# An Antibody Fv Against a Bacterial PepSY Domain

Recognizing a surface of mixed charge is a problem of placement. On this bacterial PepSY domain-containing protein, lysines and an arginine mingle with carboxylates and hydroxyls across helices, strands and loops, so a group that suits one neighbor may repel the next.

Target: MKHLLLIGALLLSFSSFAGPGGGHSHGHGHSHSKKSISKEKTSEIGRYHVERLIKAGKIDASWKSSTLDKSEKKKFGKKTEWVVTFDNEKGVKGKKLYIFLKLSGEFVAANFTGK

Starting Fv: VH: DVHLQESGPGLVKPSQSLSLTCYVTGYSMTRVAISTWIRQFPGNKLEWMGYILLLGTTDYNPSLKNRISITRDTSKNQFFLKLNSVTAEDTASYYCAAKAKYKGVSGLYWGQGTTLTVSS VL: QIVLTQSPAIMSASPGEKVTLTCSASSTIKYNALYWYQQKPGSSPKLWIYSTSNLASGVPARFSGSGSGTSYSLTISSLEAEDGASYFCHQDSDDPQTFGGGTKLEIK

In silico complex, binder last:
Amino acid sequence: MKHLLLIGALLLSFSSFAGPGGGHSHGHGHSHSKKSISKEKTSEIGRYHVERLIKAGKIDASWKSSTLDKSEKKKFGKKTEWVVTFDNEKGVKGKKLYIFLKLSGEFVAANFTGK
Amino acid sequence: DVHLQESGPGLVKPSQSLSLTCYVTGYSMTRVAISTWIRQFPGNKLEWMGYILLLGTTDYNPSLKNRISITRDTSKNQFFLKLNSVTAEDTASYYCAAKAKYKGVSGLYWGQGTTLTVSS
Amino acid sequence: QIVLTQSPAIMSASPGEKVTLTCSASSTIKYNALYWYQQKPGSSPKLWIYSTSNLASGVPARFSGSGSGTSYSLTISSLEAEDGASYFCHQDSDDPQTFGGGTKLEIK
Repeated sequence: MKHLLLIGALLLSFSSFAGPGGGHSHGHGHSHSKKSISKEKTSEIGRYHVERLIKAGKIDASWKSSTLDKSEKKKFGKKTEWVVTFDNEKGVKGKKLYIFLKLSGEFVAANFTGK
Repeated sequence: DVHLQESGPGLVKPSQSLSLTCYVTGYSMTRVAISTWIRQFPGNKLEWMGYILLLGTTDYNPSLKNRISITRDTSKNQFFLKLNSVTAEDTASYYCAAKAKYKGVSGLYWGQGTTLTVSS
Repeated sequence: QIVLTQSPAIMSASPGEKVTLTCSASSTIKYNALYWYQQKPGSSPKLWIYSTSNLASGVPARFSGSGSGTSYSLTISSLEAEDGASYFCHQDSDDPQTFGGGTKLEIK
């Protein structure tokens, strides 16, 4: 299970969160694993991870122009997660990329299958 | 529908800067992959000018790189073009465009265009 | 940068004819990232064919796109008067993105 390592985005992401929020995202000062972020927020977080995965060499650069397909809550066993789906007409390993987030917005995984 | 509309001064003097705003309505810019500026010269030639990604990364046509700046403000659902040191050769129709998926179709959604004339 | 060449610059044809517009690239277009736009006078370009062969929403079935490598085409199987327009090819395989010079299709 992948751990979210990078906080390029404003607060609510997940390395070394050290204090009350000074920005906007989740009104900061506390983290709440039960509170779900908005669907609109998932598009920003998903896009952030697409760019991060490109920089890490995990997906190719053509994904920079991928378009948001949808964001949905899905149940995986006992857990519910956000699944943020991106389309890429240039995708060689698959035309869809799935970004899995905890309801808090923390990164869980990414893959080309949605499973 | 994704709707884009350009707004700007229409006329700019040589050596000054042109500034354009693209207003996006019917769709959140947080869902836009790439925000792009394209211009069409007299004689209909199209030129890709550059883009900005949601998180601020830009890429510019090398022919414009020293004169162009593209920015955005997602809270206003707008993105912007600035082109410095204009000459008569910058007279064109200017289009903003957004790459997005809307109703199952991924593609580039164009604004209406605005004509900018560089003249004394 | 990839240069896209469309010839001829102006083409005339009659309703009912089969019309083929060509787009030649100076190097291979990767990922099928070759697009066609239709533009009528006074309007902005509209996406017509994406990823080489897929029709955009609302595009009539008489249109088709094909090609690979450096050679691409847009075909109209039976020309209609409303198809008179300029057609531009566009590549997003390599930066900077580039457009062809266009072919103006005139209806006789």

All structures and binding effects here are computed predictions, not measurements. Binder residues carry H: (heavy chain) or L: (light chain) and are numbered sequentially along each chain; target residues have no prefix. Each mutant is compared with the parent, the best design so far.

## 1. H:T30Q + L:Y31E

This mutant ranks far lower than the parent. In CDR-H1, H:Thr30 hydrogen-bonds to Ser43 and lies against Glu44, whereas the longer glutamine only grazes the helix. In CDR-L1, glutamate gives up the tyrosine's packing on Lys90 and Val92, and L:Asp92 loses its backbone hydrogen bond to Lys90. Either substitution could be responsible.

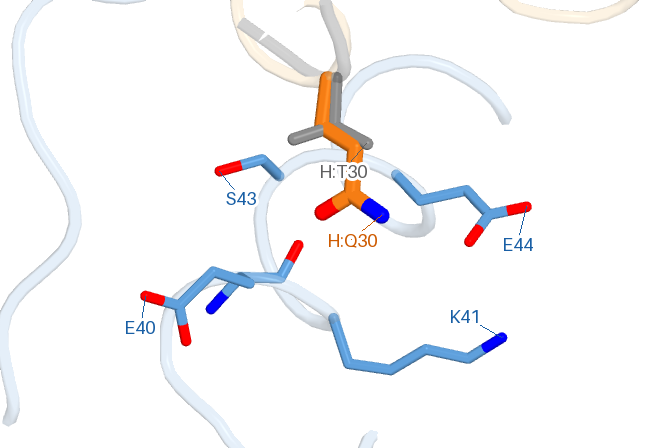
H:T30Q near Glu40, Ser43 and Glu44, with the old side chain gray, the new one orange and target residues blue. Only one of the repeated predictions is pictured each time, with dashes for its possible hydrogen bonds; only those that persist from model to model count as bonds in the text.

## 2. H:L54F

Phenylalanine ranks level with the parent's leucine. This CDR-H2 residue still rests on Arg47, and adds contact with Glu44 and a backbone hydrogen bond to Glu51. The ring evidently fits but brings no net benefit, so leucine stays.

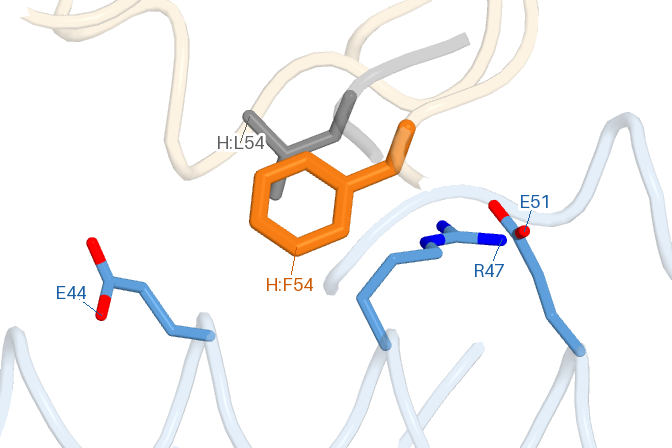
H:L54F with Glu44, Arg47 and Glu51.

## 3. H:A100P + L:D92Y

The pair ranks far lower, and no reliable binding mode emerges. L:Asp92 in CDR-L3 holds Lys90 through a salt bridge that tyrosine cannot form. H:Ala100 hardly meets Thr67, but proline could distort CDR-H3, so the cause remains ambiguous.

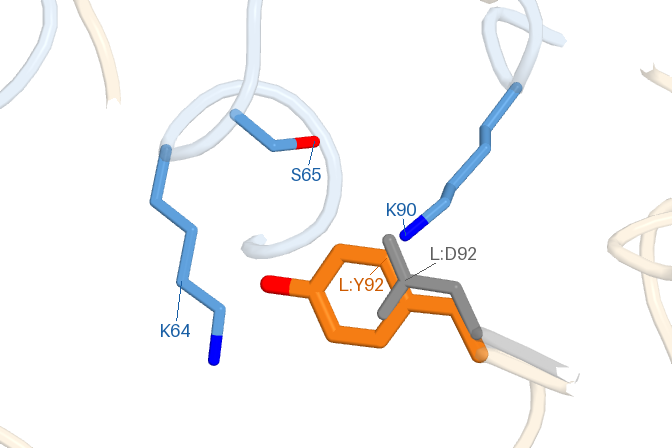
L:D92Y, drawn in the parent's pose, with Lys64, Ser65 and Lys90.

## 4. H:R31K + L:S51D

The ranking is essentially unchanged, and the parent stands. H:Lys31 leans on Leu68 as arginine does, suggesting that the guanidinium is dispensable. In CDR-L2, aspartate comes closer to Glu89 than serine does, but that contact brings like charges together.

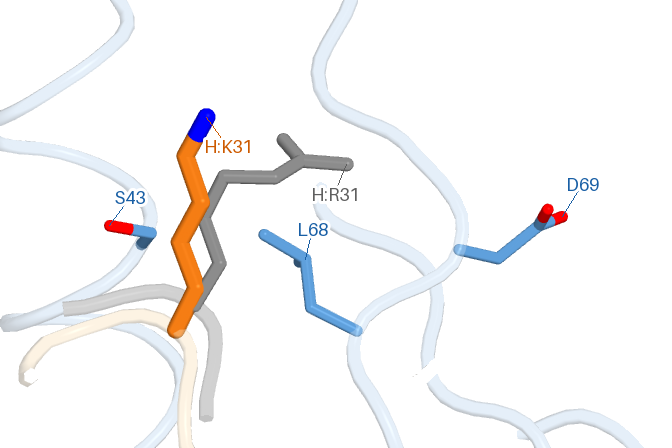
H:R31K with Ser43, Leu68 and Asp69.

## 5. H:K101E

This substitution ranks far lower, leaving the complex without a dependable model. H:Lys101 in CDR-H3 forms salt bridges with Asp69 and Asp87 on the target's strands. Glutamate presumably turns those attractions into repulsion, which nearby Lys96 cannot offset.

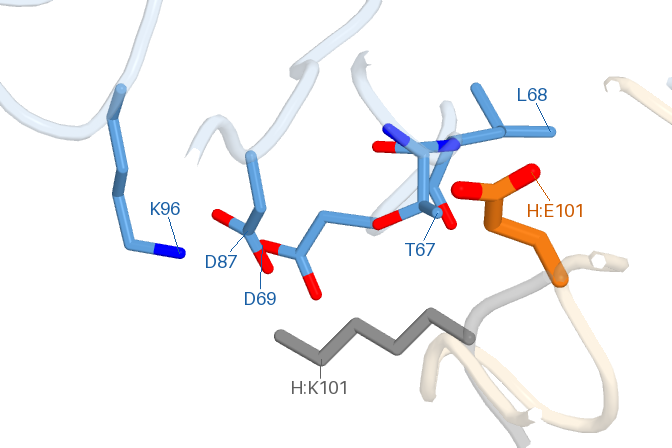
H:K101E, drawn in the parent's pose, with Asp69, Asp87 and Lys96.

## 6. H:T57L + L:Y31M

Here the mutant ranks far lower, and its placement on the target is uncertain. H:Thr57 in CDR-H2 only brushes Glu51, while L:Tyr31 covers Lys90 and Val92. Both mutants lacking this tyrosine fare badly, hinting that its flat ring matters, though each carries a second substitution.

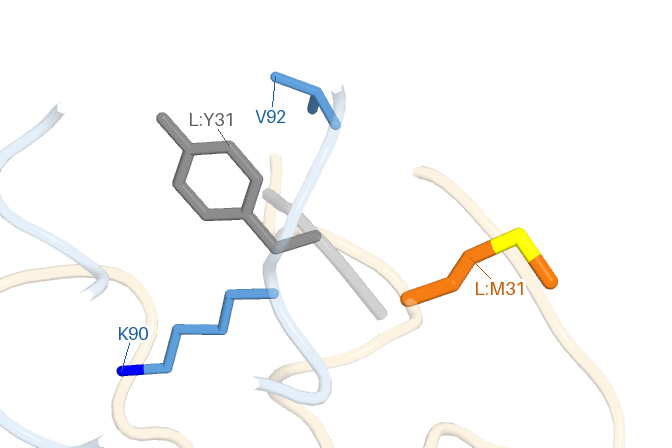
L:Y31M, drawn in the parent's pose, with Lys90 and Val92.

## 7. H:K101R + L:A33S

Together these substitutions rank lower. Arginine keeps the salt bridge to Asp87 but loses the one to Asp69. L:Ser33 adds a hydrogen bond to Lys90, while L:Asp92 loses its backbone bond there. Positive charge alone may not suffice at H:101, although the serine could share responsibility.

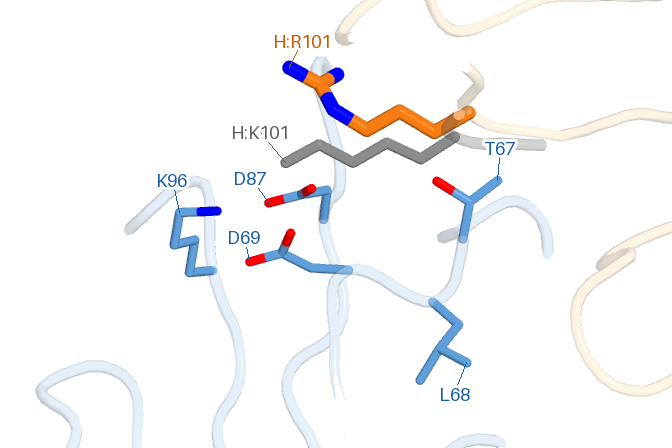
H:K101R with Thr67, Asp69 and Asp87.

## 8. H:A33T + H:S106N

This combination ranks lower. H:Ala33 sits against Ser65; threonine keeps that contact and adds hydrogen bonds to Arg47 and the Ser66 backbone. In CDR-H3, H:Asn106 retains serine's hydrogen bond to Thr67 without its packing, and H:Thr30 slips off Glu44. The added bonds may not repay the cost of desolvating polar groups.

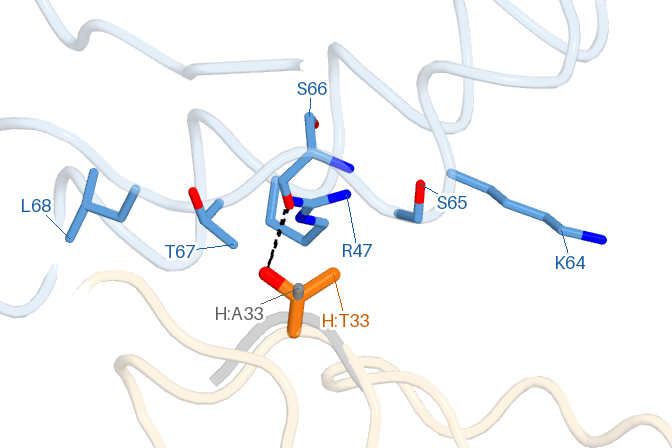
H:A33T with Arg47, Ser65 and Ser66.

## 9. H:L55K

Lysine ranks far lower than leucine and yields no trustworthy docked structure. H:Leu55 in CDR-H2 nestles against Tyr48 and Glu51 on the helix. Despite the neighboring carboxylate, this spot appears to favor a nonpolar side chain, and Arg47 may also repel a cation.

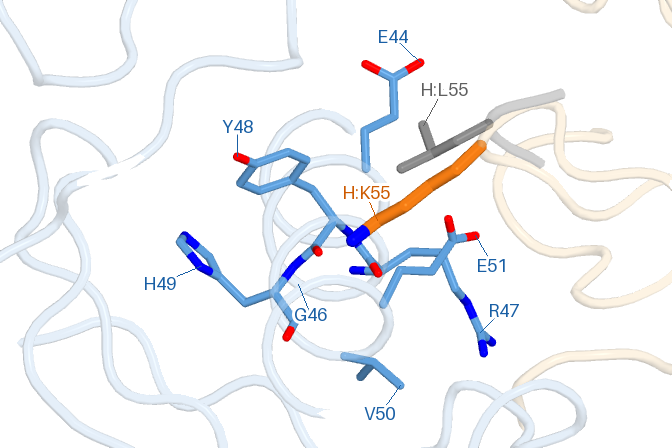
H:L55K, drawn in the parent's pose, with Arg47, Tyr48 and Glu51.

## 10. H:I34F + H:T57D

The double mutant ranks higher and becomes the parent. H:Phe34 in CDR-H1 meets Ser65, as isoleucine does, with a broader surface. H:Asp57 replaces a marginal contact with a salt bridge to the target's Lys55. Some CDR-H3 packing on Thr67 and Asp69 is lost, and the gain cannot be assigned to either substitution alone.

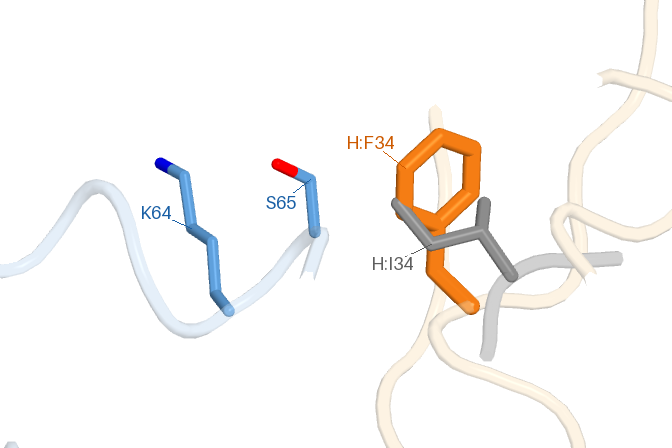
H:I34F with Lys64 and Ser65.

## 11. H:L53Y

Tyrosine ranks higher and is carried forward. In CDR-H2, leucine touches Glu51 and Lys64; tyrosine touches only Lys64, whose long side chain can suit an aromatic face. H:Tyr51 releases Lys64, H:Asp57 now pairs with it despite nearing Glu51, and H:Leu55 gains Arg47. The benefit may lie in this rearrangement.

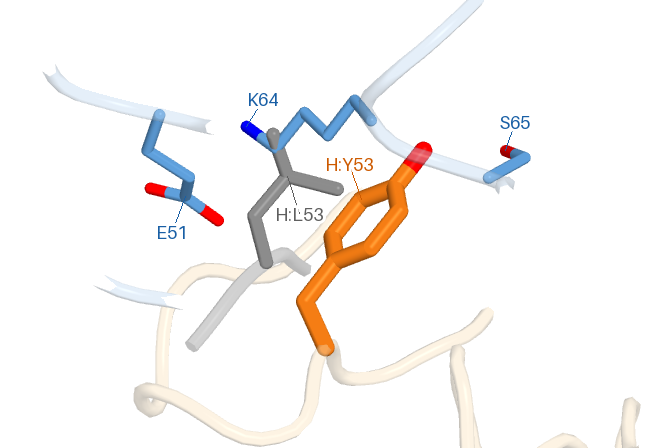
H:L53Y with Glu51, Lys64 and Ser65.

## 12. H:R31L + H:L54Q

This mutant ranks higher, and both substitutions enter the parent. H:Leu31 keeps the contact with Leu68, consistent with a need for aliphatic surface rather than charge. H:Gln54 stays against Arg47 and adds hydrogen bonds to it and Ser43, which neither leucine nor phenylalanine side chains can make. H:Leu55 shifts from Glu51 toward Glu44. Either substitution may contribute.

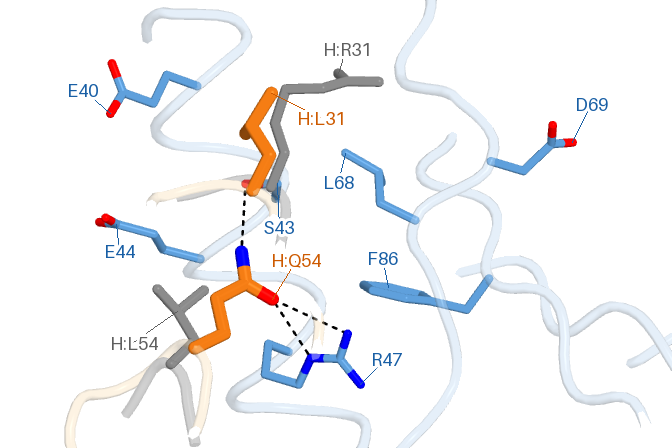
H:L54Q and H:R31L with Ser43, Arg47 and Leu68.

## 13. H:Y53L

Restoring leucine ranks about the same, so tyrosine stays. Both pack against Lys64. H:Asp57 loses its salt bridge to that lysine, while L:Ser51 gains a hydrogen bond to the Glu89 backbone. Tyrosine's earlier advantage seems to depend on context, and the contacts do not clearly explain why.

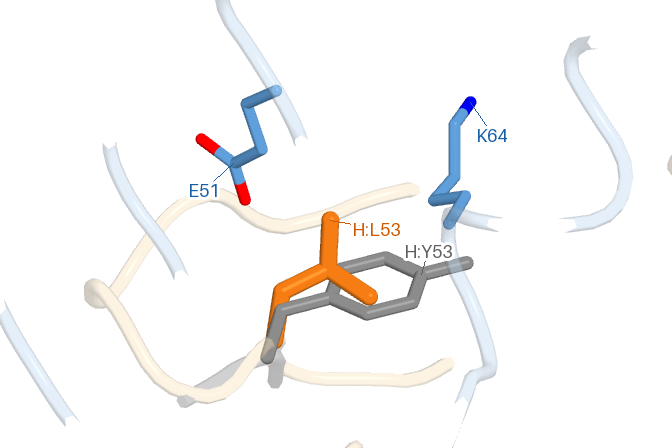
H:Y53L with Glu51 and Lys64.

## 14. H:S28H + H:D57Q

The mutant ranks alongside the parent and is not adopted. H:Ser28 in CDR-H1 scarcely reaches Glu40, and histidine finds no lasting partner. H:Gln57 removes both attraction to Lys64 and repulsion from Glu51, while L:Asp95 takes up a salt bridge with Lys64. These changes may cancel, suggesting that H:Asp57 is replaceable.

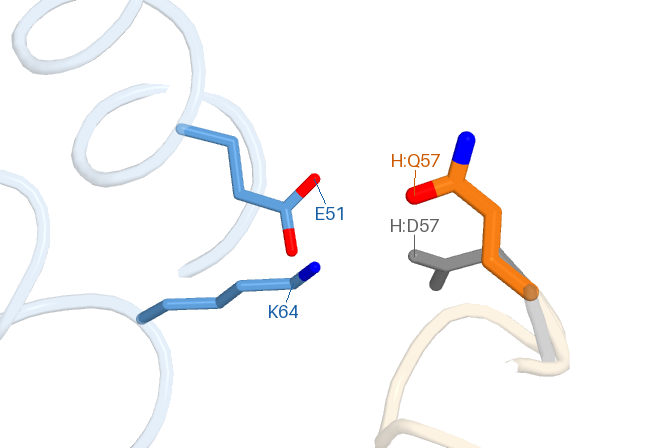
H:D57Q with Glu51 and Lys64.

## The resulting design

The best design is mutant 12, carrying H:R31L + H:I34F + H:L53Y + H:L54Q + H:T57D with the light chain unchanged. It ranks far higher than the start, and its interface is predicted with confidence.

Final Fv: VH: DVHLQESGPGLVKPSQSLSLTCYVTGYSMTLVAFSTWIRQFPGNKLEWMGYIYQLGDTDYNPSLKNRISITRDTSKNQFFLKLNSVTAEDTASYYCAAKAKYKGVSGLYWGQGTTLTVSS VL: QIVLTQSPAIMSASPGEKVTLTCSASSTIKYNALYWYQQKPGSSPKLWIYSTSNLASGVPARFSGSGSGTSYSLTISSLEAEDGASYFCHQDSDDPQTFGGGTKLEIK

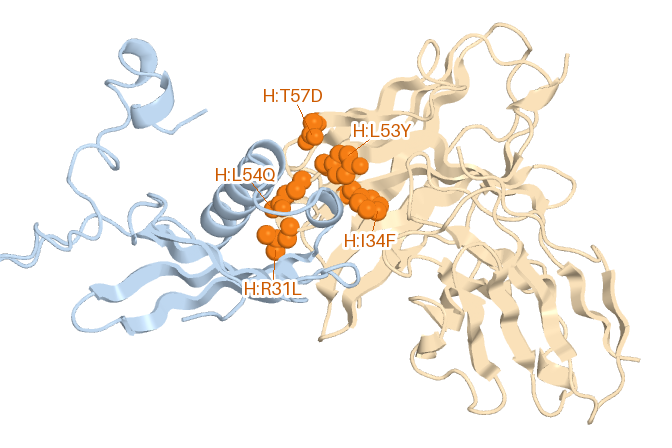
The final complex, with the target pale blue, the binder pale orange and side chains that differ from the start as orange spheres.

## What the target asks of a binder

The predictions favor lysine at H:101, bridging Asp69 and Asp87, and nonpolar leucine at H:55, against the helix at Arg47 and Tyr48. These positions have the clearest evidence, since a single substitution at either is very costly. On the loop, the best model pairs Glu89 with H:Lys99 and L:Tyr35, neither of them varied, and holds Lys90 with the ring of L:Tyr31 and the carboxylate of L:Asp92.

Evidence from paired substitutions supports aliphatic surface at H:31 for Leu68, a hydrogen-bonding amide at H:54 for Ser43 and Arg47, phenylalanine at H:34 over Ser65, and small residues at H:30, H:33 and H:106. Near Lys64 there is latitude: tyrosine or leucine at H:53, and aspartate or glutamine at H:57.

The predictions argue against an acid at H:101, lysine at H:55 and, less certainly, replacing the light-chain residues around Lys90. On this crowded polar surface, extra contacts alone do not ensure better predicted binding.